The binder covers a patch of loops and a C-terminal helix on mitochondrial hydroxyacylglutathione hydrolase from Saccharomyces cerevisiae, a surface that mixes aromatic rings with charged side chains. It is a 94-residue minibinder that docks through helices 3 and 4 and the loop between them. All structures and outcomes here come from modelling, not from experiment.

Target: MHVKPIKMRWLTGGVNYSYLLSTEDRRNSWLIDPAEPLEVSPKLSAEEKKSIDAIVNTHHHYDHSGGNLALYSILCQENSGHDIKIIGGSKSSPGVTEVPDNLQQYHLGNLRVTCIRTPCHTKDSICYYIKDLETGEQCIFTGDTLFIAGCGRFFEGTGRDMDMALNQIMLRAVGETNWNKVKIYPGHEYTKGNVSFIRAKIYSDIGQNKEFDALEQYCKSNECTTGHFTLRDELGYNPFMRLDDRAVRLAVGDTAGTYPRSVVMQELRKLKNAM

Starting binder: SFHGRLSRFNEEAVRMIRSGRSAEEIREYFERNRALLEELEEVKERADAEFSGLADFFLSFAKAMLEDAPSDPDFLRELADAALLLARRARRRA

The predicted pose of the binder on its target:
């Protein structure tokens, strides 16, 4: 399979991602979260545009779904006679034609897509888990549920909801034998800020977490982190996925290790919000 | 008009964020204008899909600002973006 990251929303720092997900032969594609049509459309070739079978949203927020209708119009003009679906977690995604059930599967050629509902950042948040049945390659589009070394704000949920989303729902749906194979494609490039938070508040000393040290080194020479890390990598350094880790619990004031996981998650989010 | 008041409120919020005002000062500004935010909740229920989407997006950040006054740069940048998009749409309707 092929994944083309498209950075957009340059007026607010250029940290948002749209993605073109394509079959190995590039004949069939999904366009994920194309929030800025005037920035996304010029990054797609005429052949890439003709391959798009669906516009797909990770959630309804305007900086992900806001370009749906304009992109739909552009693509319909270029794909005469071709119906384009708009897939999203709720009717709040503009123009949505299909709202998948939890764990509903789609096939895009040889790409199997599993729709994993992860409510917290928004109630309609979906992670799209992809397995290429031809090549064995795997990835997951996490929107604003999971970032590299971070997670989204709990706008429509709680610390319990995000602990469930990241550490139960997502991990179980992907399956443990696949955690080291699935590449993460988040909705935003927030890794540098997340790394700064972790170094300042969680793993303050070099050598304390060698997997985190490696991520920090990667960020010193790489502006973009999307598609380079697996779910297994995240379990090694992401404090929102390490709620039983002693350093994480100490950082939120749980010196005795007695806080429920939901409280650790809530306090960890609060600690990062204050930064 | 409502749309005129909303546009001016959001434009001032953007100026406060870009000029480096503290998160607490921004929270206090939002608190003083809580009646306008409540009116926006009501108006978005009757508006077209695009205005409702922009309003809903902005209100998510406004509620977080009122609750926690987040000071992290990514939050403040996103709040400013949401505020500006809604202000521009509101000005067209004023």
């Amino acid at each position: 399979m092929h994944v083309k990251p498209i950075k957009m929303r340059w007026l607010t720092g250029g940290v948002n991602y749209s993605y073109l997900l394509s079959t190995e032969d590039r004949r069939n594609s999904w366009l994920i979260d194309p929030a800025e049509p005037l920035e996304v459309s010029p990054k797609l070739s005429a052949e890439e545009k003709k391959s798009i079978d669906a516009i797909v949203n990770t959630h309804h927020h305007y900086d992900h779904s806001g370009g749906n209708l304009a992109l739909y119009s552009i693509l319909c003009q270029e794909n005469s006679g071709h119906d384009i679906k708009i897939i999203g977690g709720s009717k709040s995604s503009p123009g949505v034609t299909e709202v998948p059930d939890n764990l509903q599967q789609y096939h895009l050629g040889n790409l199997r897509v599993t729709c994993i509902r992860t409510p917290c950042h928004t109630k309609d948040s979906i992670c799209y888990y992809i397995k290429d049945l031809e090549t064995g390659e795997q990835c997951i589009f996490t929107g604003d549920t999971l970032f590299i070394a971070g997670c989204g704000r709990f706008f429509e949920g709680t610390g319990r909801d995000m602990d469930m989303a990241l550490n139960q729902i997502m991990l179980r749906a992907v399956g443990e034998t696949n955690w080291n194979k699935v590449k993460i494609y988040p909705g935003h490039e927030y890794t540098k800020g997340n790394v700064s938070f972790i170094r300042a508040k969680i793993y303050s000393d070099i050598g304390q977490n060698k997997e985190f040290d490696a991520l920090e080194q990667y960020c010193k020479s790489n502006e973009c982190t999307t598609g380079h890390f697996t779910l297994r990598d995240e379990l090694g350094y992401n404090p929102f996925m390490r709620l039983d880790d002693r350093a994480v619990r100490l950082a939120v004031g749980d010196t005795a290790g007695t806080y429920p996981r939901s409280v650790v998650m809530q306090e960890l989010r609060k600690l990062k919000n204050a930064m | 008009s409502f749309h005129g008041r909303l546009s001016r409120f959001n434009e001032e919020a953007v100026r406060m964020i870009r000029s480096g005002r503290s998160a607490e000062e921004i929270r206090e500004y939002f608190e003083r204008n809580r009646a306008l935010l409540e009116e926006l909740e009501e108006v978005k229920e009757r508006a077209d899909a695009e205005f409702s989407g922009l309003a809903d997006f902005f209100l998510s950040f406004a509620k977080a600002m009122l609750e926690d006054a987040p000071s992290d740069p990514d939050f403040l940048r996103e709040l400013a973006d949401a505020a500006l998009l809604l202000a521009r749409r509101a000005r067209r309707r004023a």

Each mutant of the binder is compared with the reference, the best design so far.

In helix 3, D56 has no steady partner, while F57 lies against target H61, Y62 and D63. Do D to H at position 56 and F to I at position 57 make a stronger or weaker binder?

Prediction: Much weaker, with no reliable placement on the target. Losing the ring's broad contact is a plausible cause, though neither replacement is tested alone.

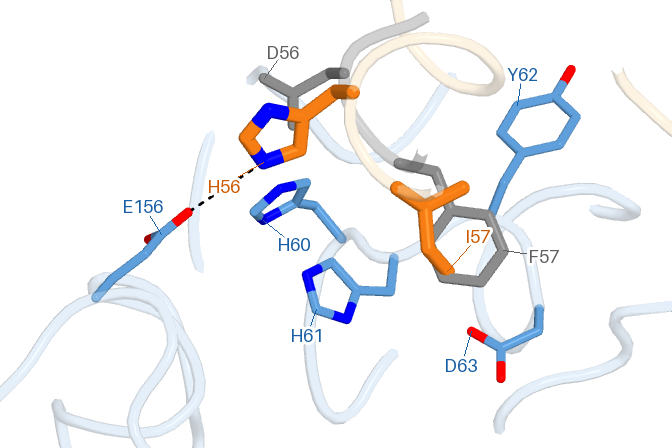
D to H at position 56 and F to I at position 57 (old side chains gray, new orange), near target H61, Y62 and D63 (blue). Each close-up shows one of several predicted models, with close polar atoms joined by dashes; the text follows the consensus of the predictions, so the two can differ.

Binder L54, in helix 3, rests on target Y62. Does L to N at position 54 cost affinity?

Prediction: Yes. N54 still meets that tyrosine, but binder L85 no longer does. A polar amide probably suits the ring less than leucine.

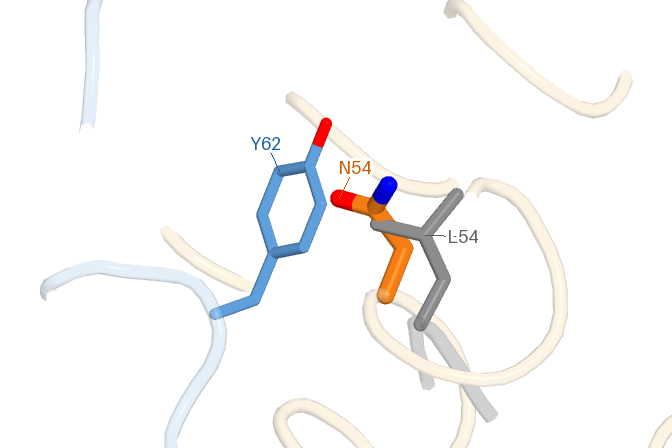
L to N at position 54, beside target Y62.

Further along helix 3, F61 touches target F155. Would binding be better or worse after F to P at position 61?

Prediction: Neither, so the reference stays. P61 keeps the contact, and binder F57 now reaches target W10. Proline usually strains helices, yet seems tolerated here.

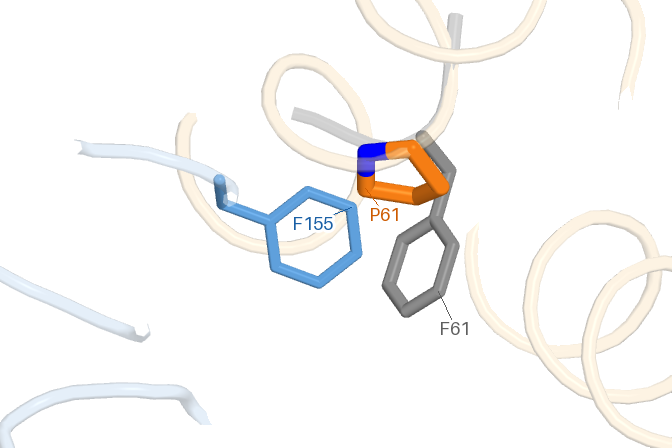
F to P at position 61, beside target F155.

In helix 4, E78 hydrogen-bonds to target Y190 but sits near the like charge of target D63. What does E to N at position 78 do to binding?

Prediction: Nothing notable, and it is not kept. N78 preserves the bond, and binder P70 gains contact with target R153. Relieving the repulsion apparently brings little net benefit.

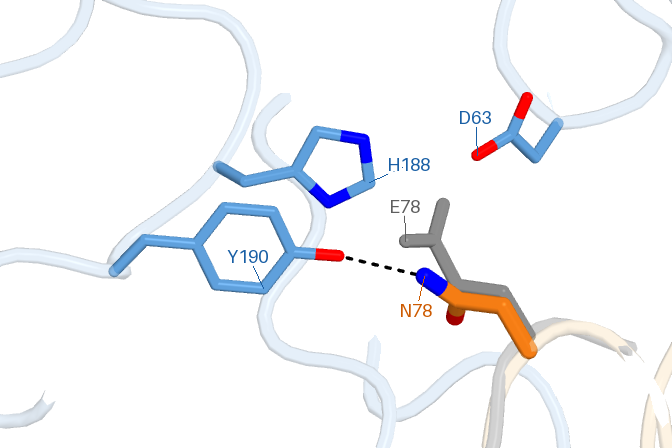
E to N at position 78, with target D63, H188 and Y190.

Binder D74, in helix 4, leans on target Y190. Would D to F at position 74 compromise the binder's hold?

Prediction: Yes, severely. F74 still touches that ring, so the contacts do not explain the loss.

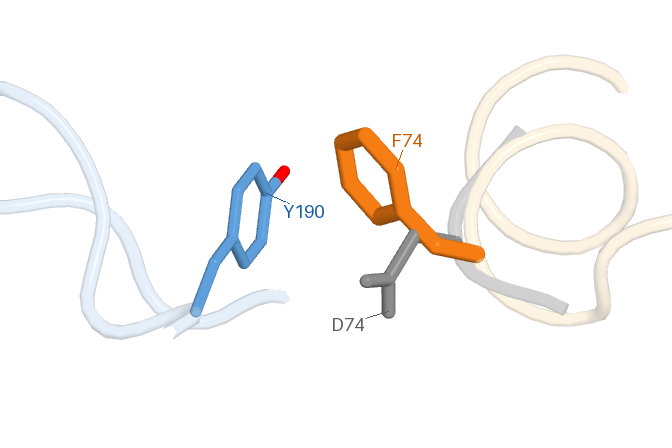
D to F at position 74, beside target Y190.

The binder's loop residue D72 forms a salt bridge with target R153, and its E78 bonds to target Y190. Is a mutant with D to N at position 72 and E to W at position 78 stronger or weaker?

Prediction: Far weaker, without a dependable docked structure. The lost bridge, the bulky tryptophan or both could be responsible.

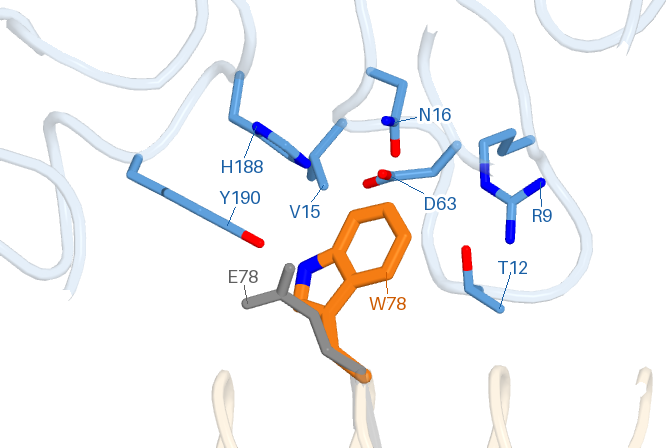
E to W at position 78, overlaid on the reference pose near target D63, H188 and Y190.

Binder D68, in helix 3, grazes target N273, while F75, in helix 4, lies against target R153. Do D to I at position 68 and F to W at position 75 cost affinity?

Prediction: Yes, a great deal, and the binder's placement becomes uncertain. Tryptophan may crowd the arginine, but the two effects cannot be separated.

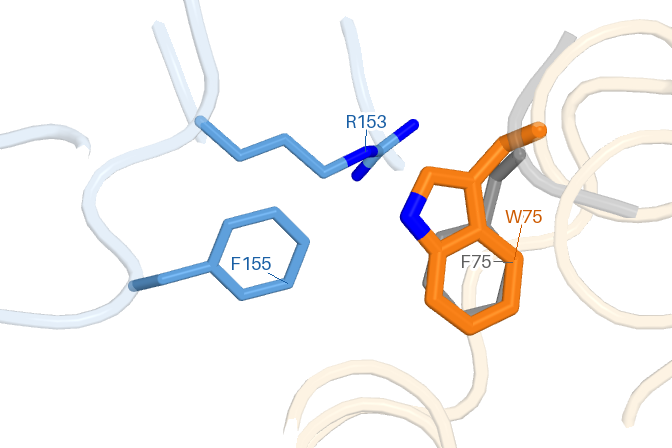
F to W at position 75, overlaid on the reference pose near target R153 and F155.

In helix 3, the small S60 sits against target F155. Would binding be better or worse after S to R at position 60?

Prediction: Much worse, although R60 keeps that contact and adds a salt bridge to target E156. The contacts offer no clear cause; perhaps accommodating a long, charged chain costs more than the bridge returns.

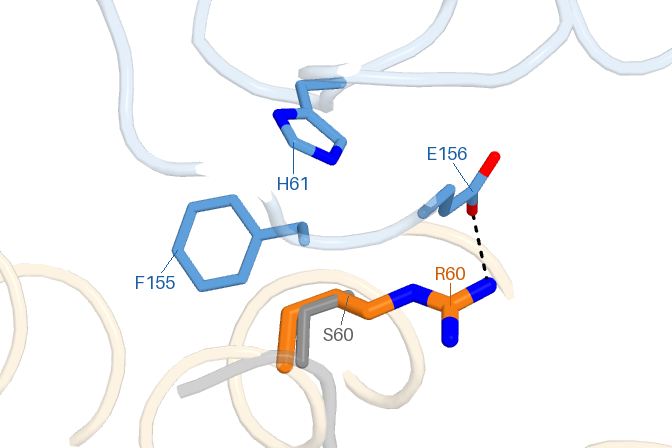
S to R at position 60, with target H61, F155 and E156.

Back in the binder's loop, D72 pairs with target R153. What does D to E at position 72 do to binding?

Prediction: It strengthens binding, and this mutant becomes the reference. E72 bridges to target R153, R269 and K272, and meets target N273 through packing and a backbone hydrogen bond. The extra methylene probably carries the charge within reach of the whole basic cluster.

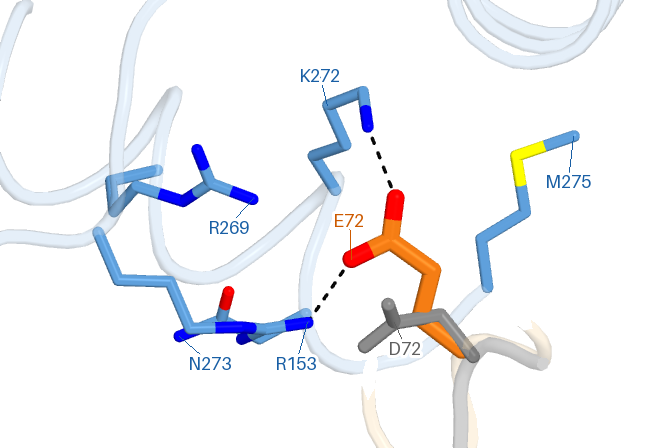
D to E at position 72, with target R153, R269, K272 and N273.

In this reference, E50 of helix 3 hydrogen-bonds to target Y62, and R88 of helix 4 brushes target L11. Would E to I at position 50 and R to Y at position 88 compromise the hold?

Prediction: Yes, badly, leaving no trustworthy pose. Isoleucine's side chain cannot make the hydrogen bond, though the new tyrosine may also contribute.

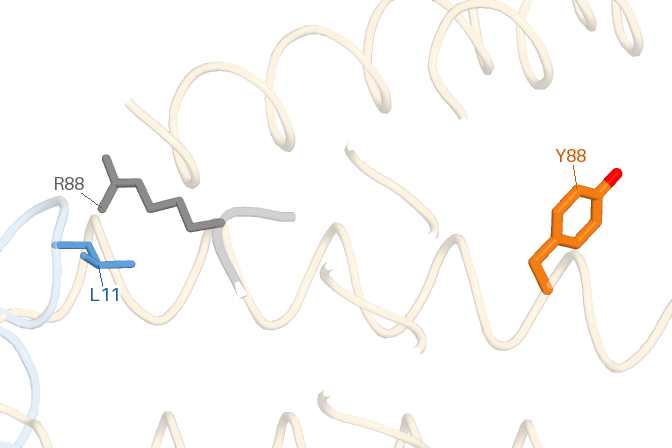
R to Y at position 88, overlaid on the reference pose near target L11.

Binder F75 rests on target R153, and binder E78 bonds to target Y190. Do F to D at position 75 and E to Q at position 78 make a stronger or weaker binder?

Prediction: Much weaker. Q78 hydrogen-bonds to target D63 and Y190. Binder D75 and D68 now pair with target R153 while binder E72 loses it, and bonds from helix 3 to target H60 and Y62 vanish. The new contacts seemingly cannot replace the old arrangement.

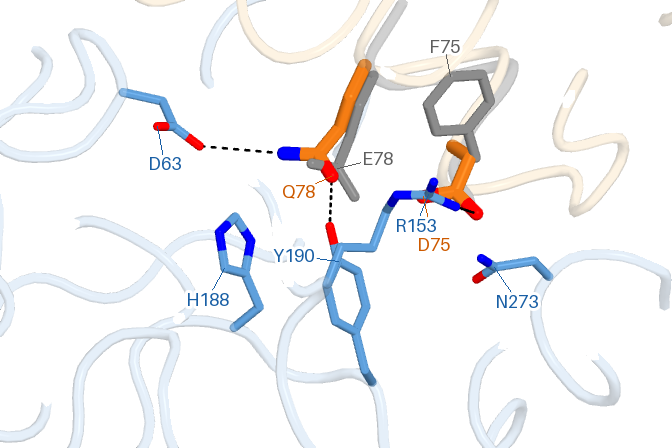
F to D at position 75 and E to Q at position 78, with target D63, R153 and Y190.

Binder E72 engages the basic cluster, sharing target R153 with binder F75. Do E to V at position 72 and F to L at position 75 cost affinity?

Prediction: Yes, heavily, and no reliable complex emerges. Removing both the charge and the ring probably leaves that arginine poorly partnered.

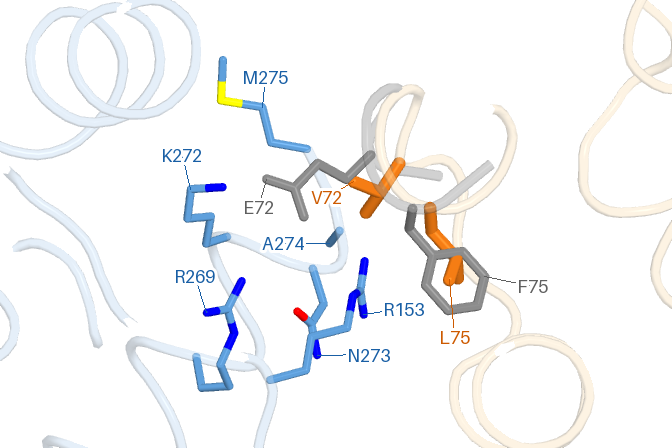
E to V at position 72 and F to L at position 75, with target R153, R269 and K272.

Binder E50 makes its hydrogen bond to target Y62. Would binding be better or worse after E to L at position 50?

Prediction: Far worse, with the docking now uncertain. As the only replacement, it suggests that the tyrosine needs a polar partner here.

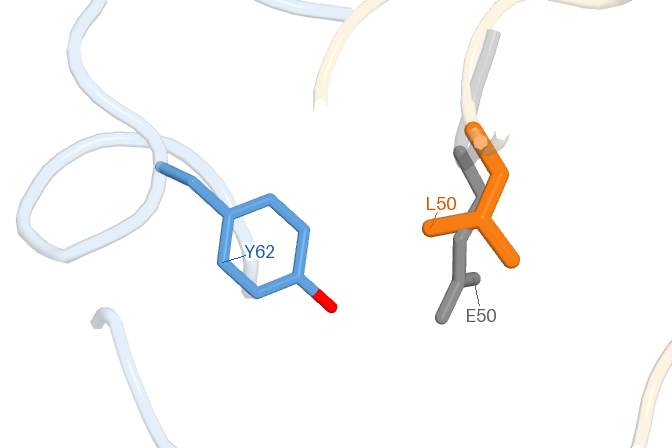
E to L at position 50, overlaid on the reference pose near target Y62.

Binder E50 and E72 hold target Y62 and the basic cluster, respectively. What do E to D at position 50 and E to M at position 72 do to binding?

Prediction: They weaken it. D50 keeps the bond to the tyrosine, and binder R89 adds another. M72 touches target K272 and N273 but forms no salt bridges, which seems the likelier cause.

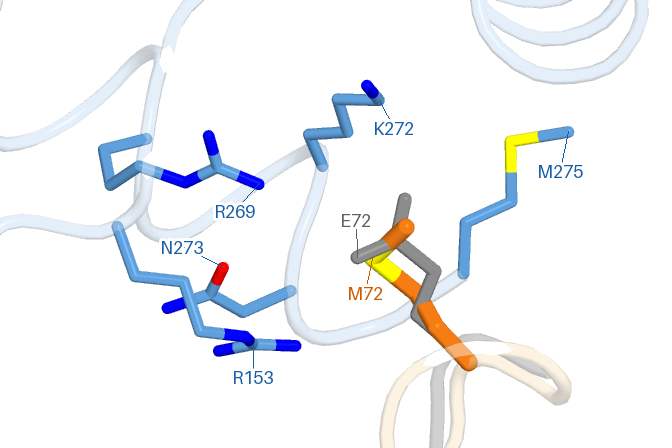
E to M at position 72, with target R153, R269, K272 and N273.

In helix 3, G53 skims target Y62 and S60 contacts target F155. Would G to S at position 53 and S to T at position 60 compromise the hold?

Prediction: Unlikely; the hold should tighten, and both join E72 in the reference. S53 lightly touches target H60 and Y62, T60 stays on target F155, and binder D56 loses its bond to target H60. A steadier helix without glycine, or a snugger fit from threonine's methyl, could explain the gain; neither is isolated.

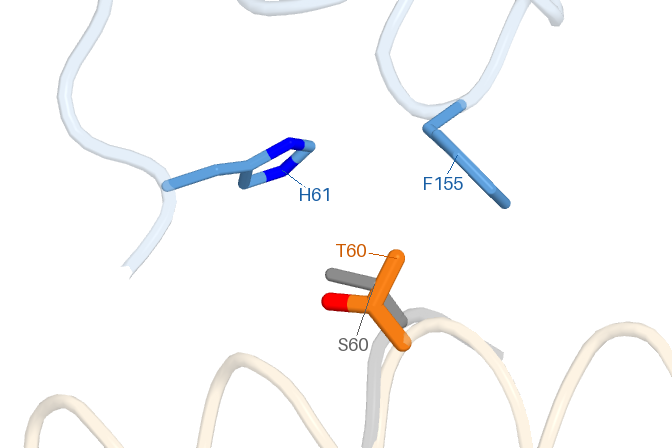
S to T at position 60, with target H61 and F155.

Binder E72 still bridges the basic cluster, while R89 in helix 4 just reaches target Y62. Is a mutant with E to P at position 72 and R to V at position 89 stronger or weaker?

Prediction: Far weaker. P72 touches only target N273 and V89 has no steady partner, although binder D56 regains its bond to target H60. The lost salt bridges probably matter most, but the pairing leaves that open.

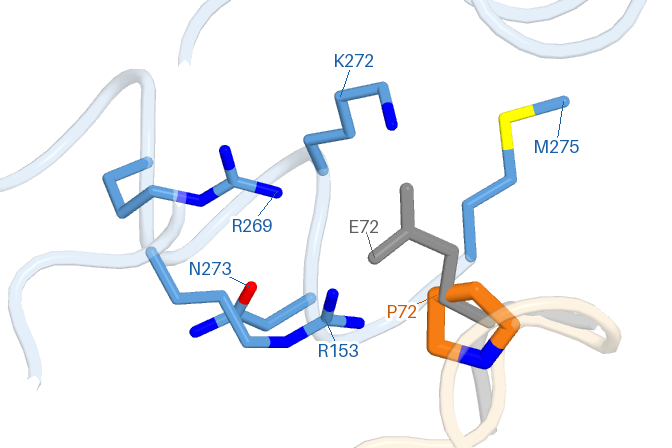
E to P at position 72, with target R153, R269, K272 and N273.

The best design, predicted to bind better than the start, carries G to S at position 53, S to T at position 60 and D to E at position 72. Its interface is modelled with confidence.

Final binder: SFHGRLSRFNEEAVRMIRSGRSAEEIREYFERNRALLEELEEVKERADAEFSSLADFFLTFAKAMLEDAPSEPDFLRELADAALLLARRARRRA

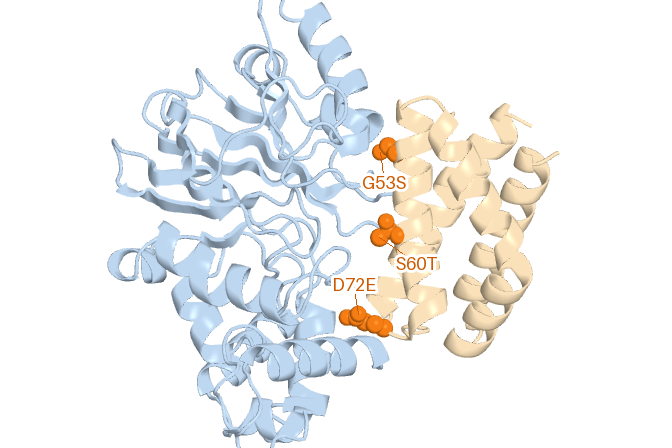
The final complex, with the target pale blue, the binder pale orange and the replaced side chains as orange spheres.

The predictions favor glutamate at binder position 72, facing target R153, R269 and K272, with phenylalanine retained at 75, although that ring is only ever replaced in double mutants. Around target Y62 they favor a hydrogen-bonding acid at binder position 50, leucine at 54 and probably an aromatic ring at 57. Serine at 53 and threonine at 60 help as a pair, while position 61 tolerates proline and 78 accepts an asparagine that still bonds to target Y190.

They disfavor a hydrophobic side chain at 50, asparagine at 54, arginine at 60 and phenylalanine at 74, and every mutant lacking an acid at 72 fares worse, though each has a second replacement. On this surface, a new salt bridge alone is no assurance of better predicted binding.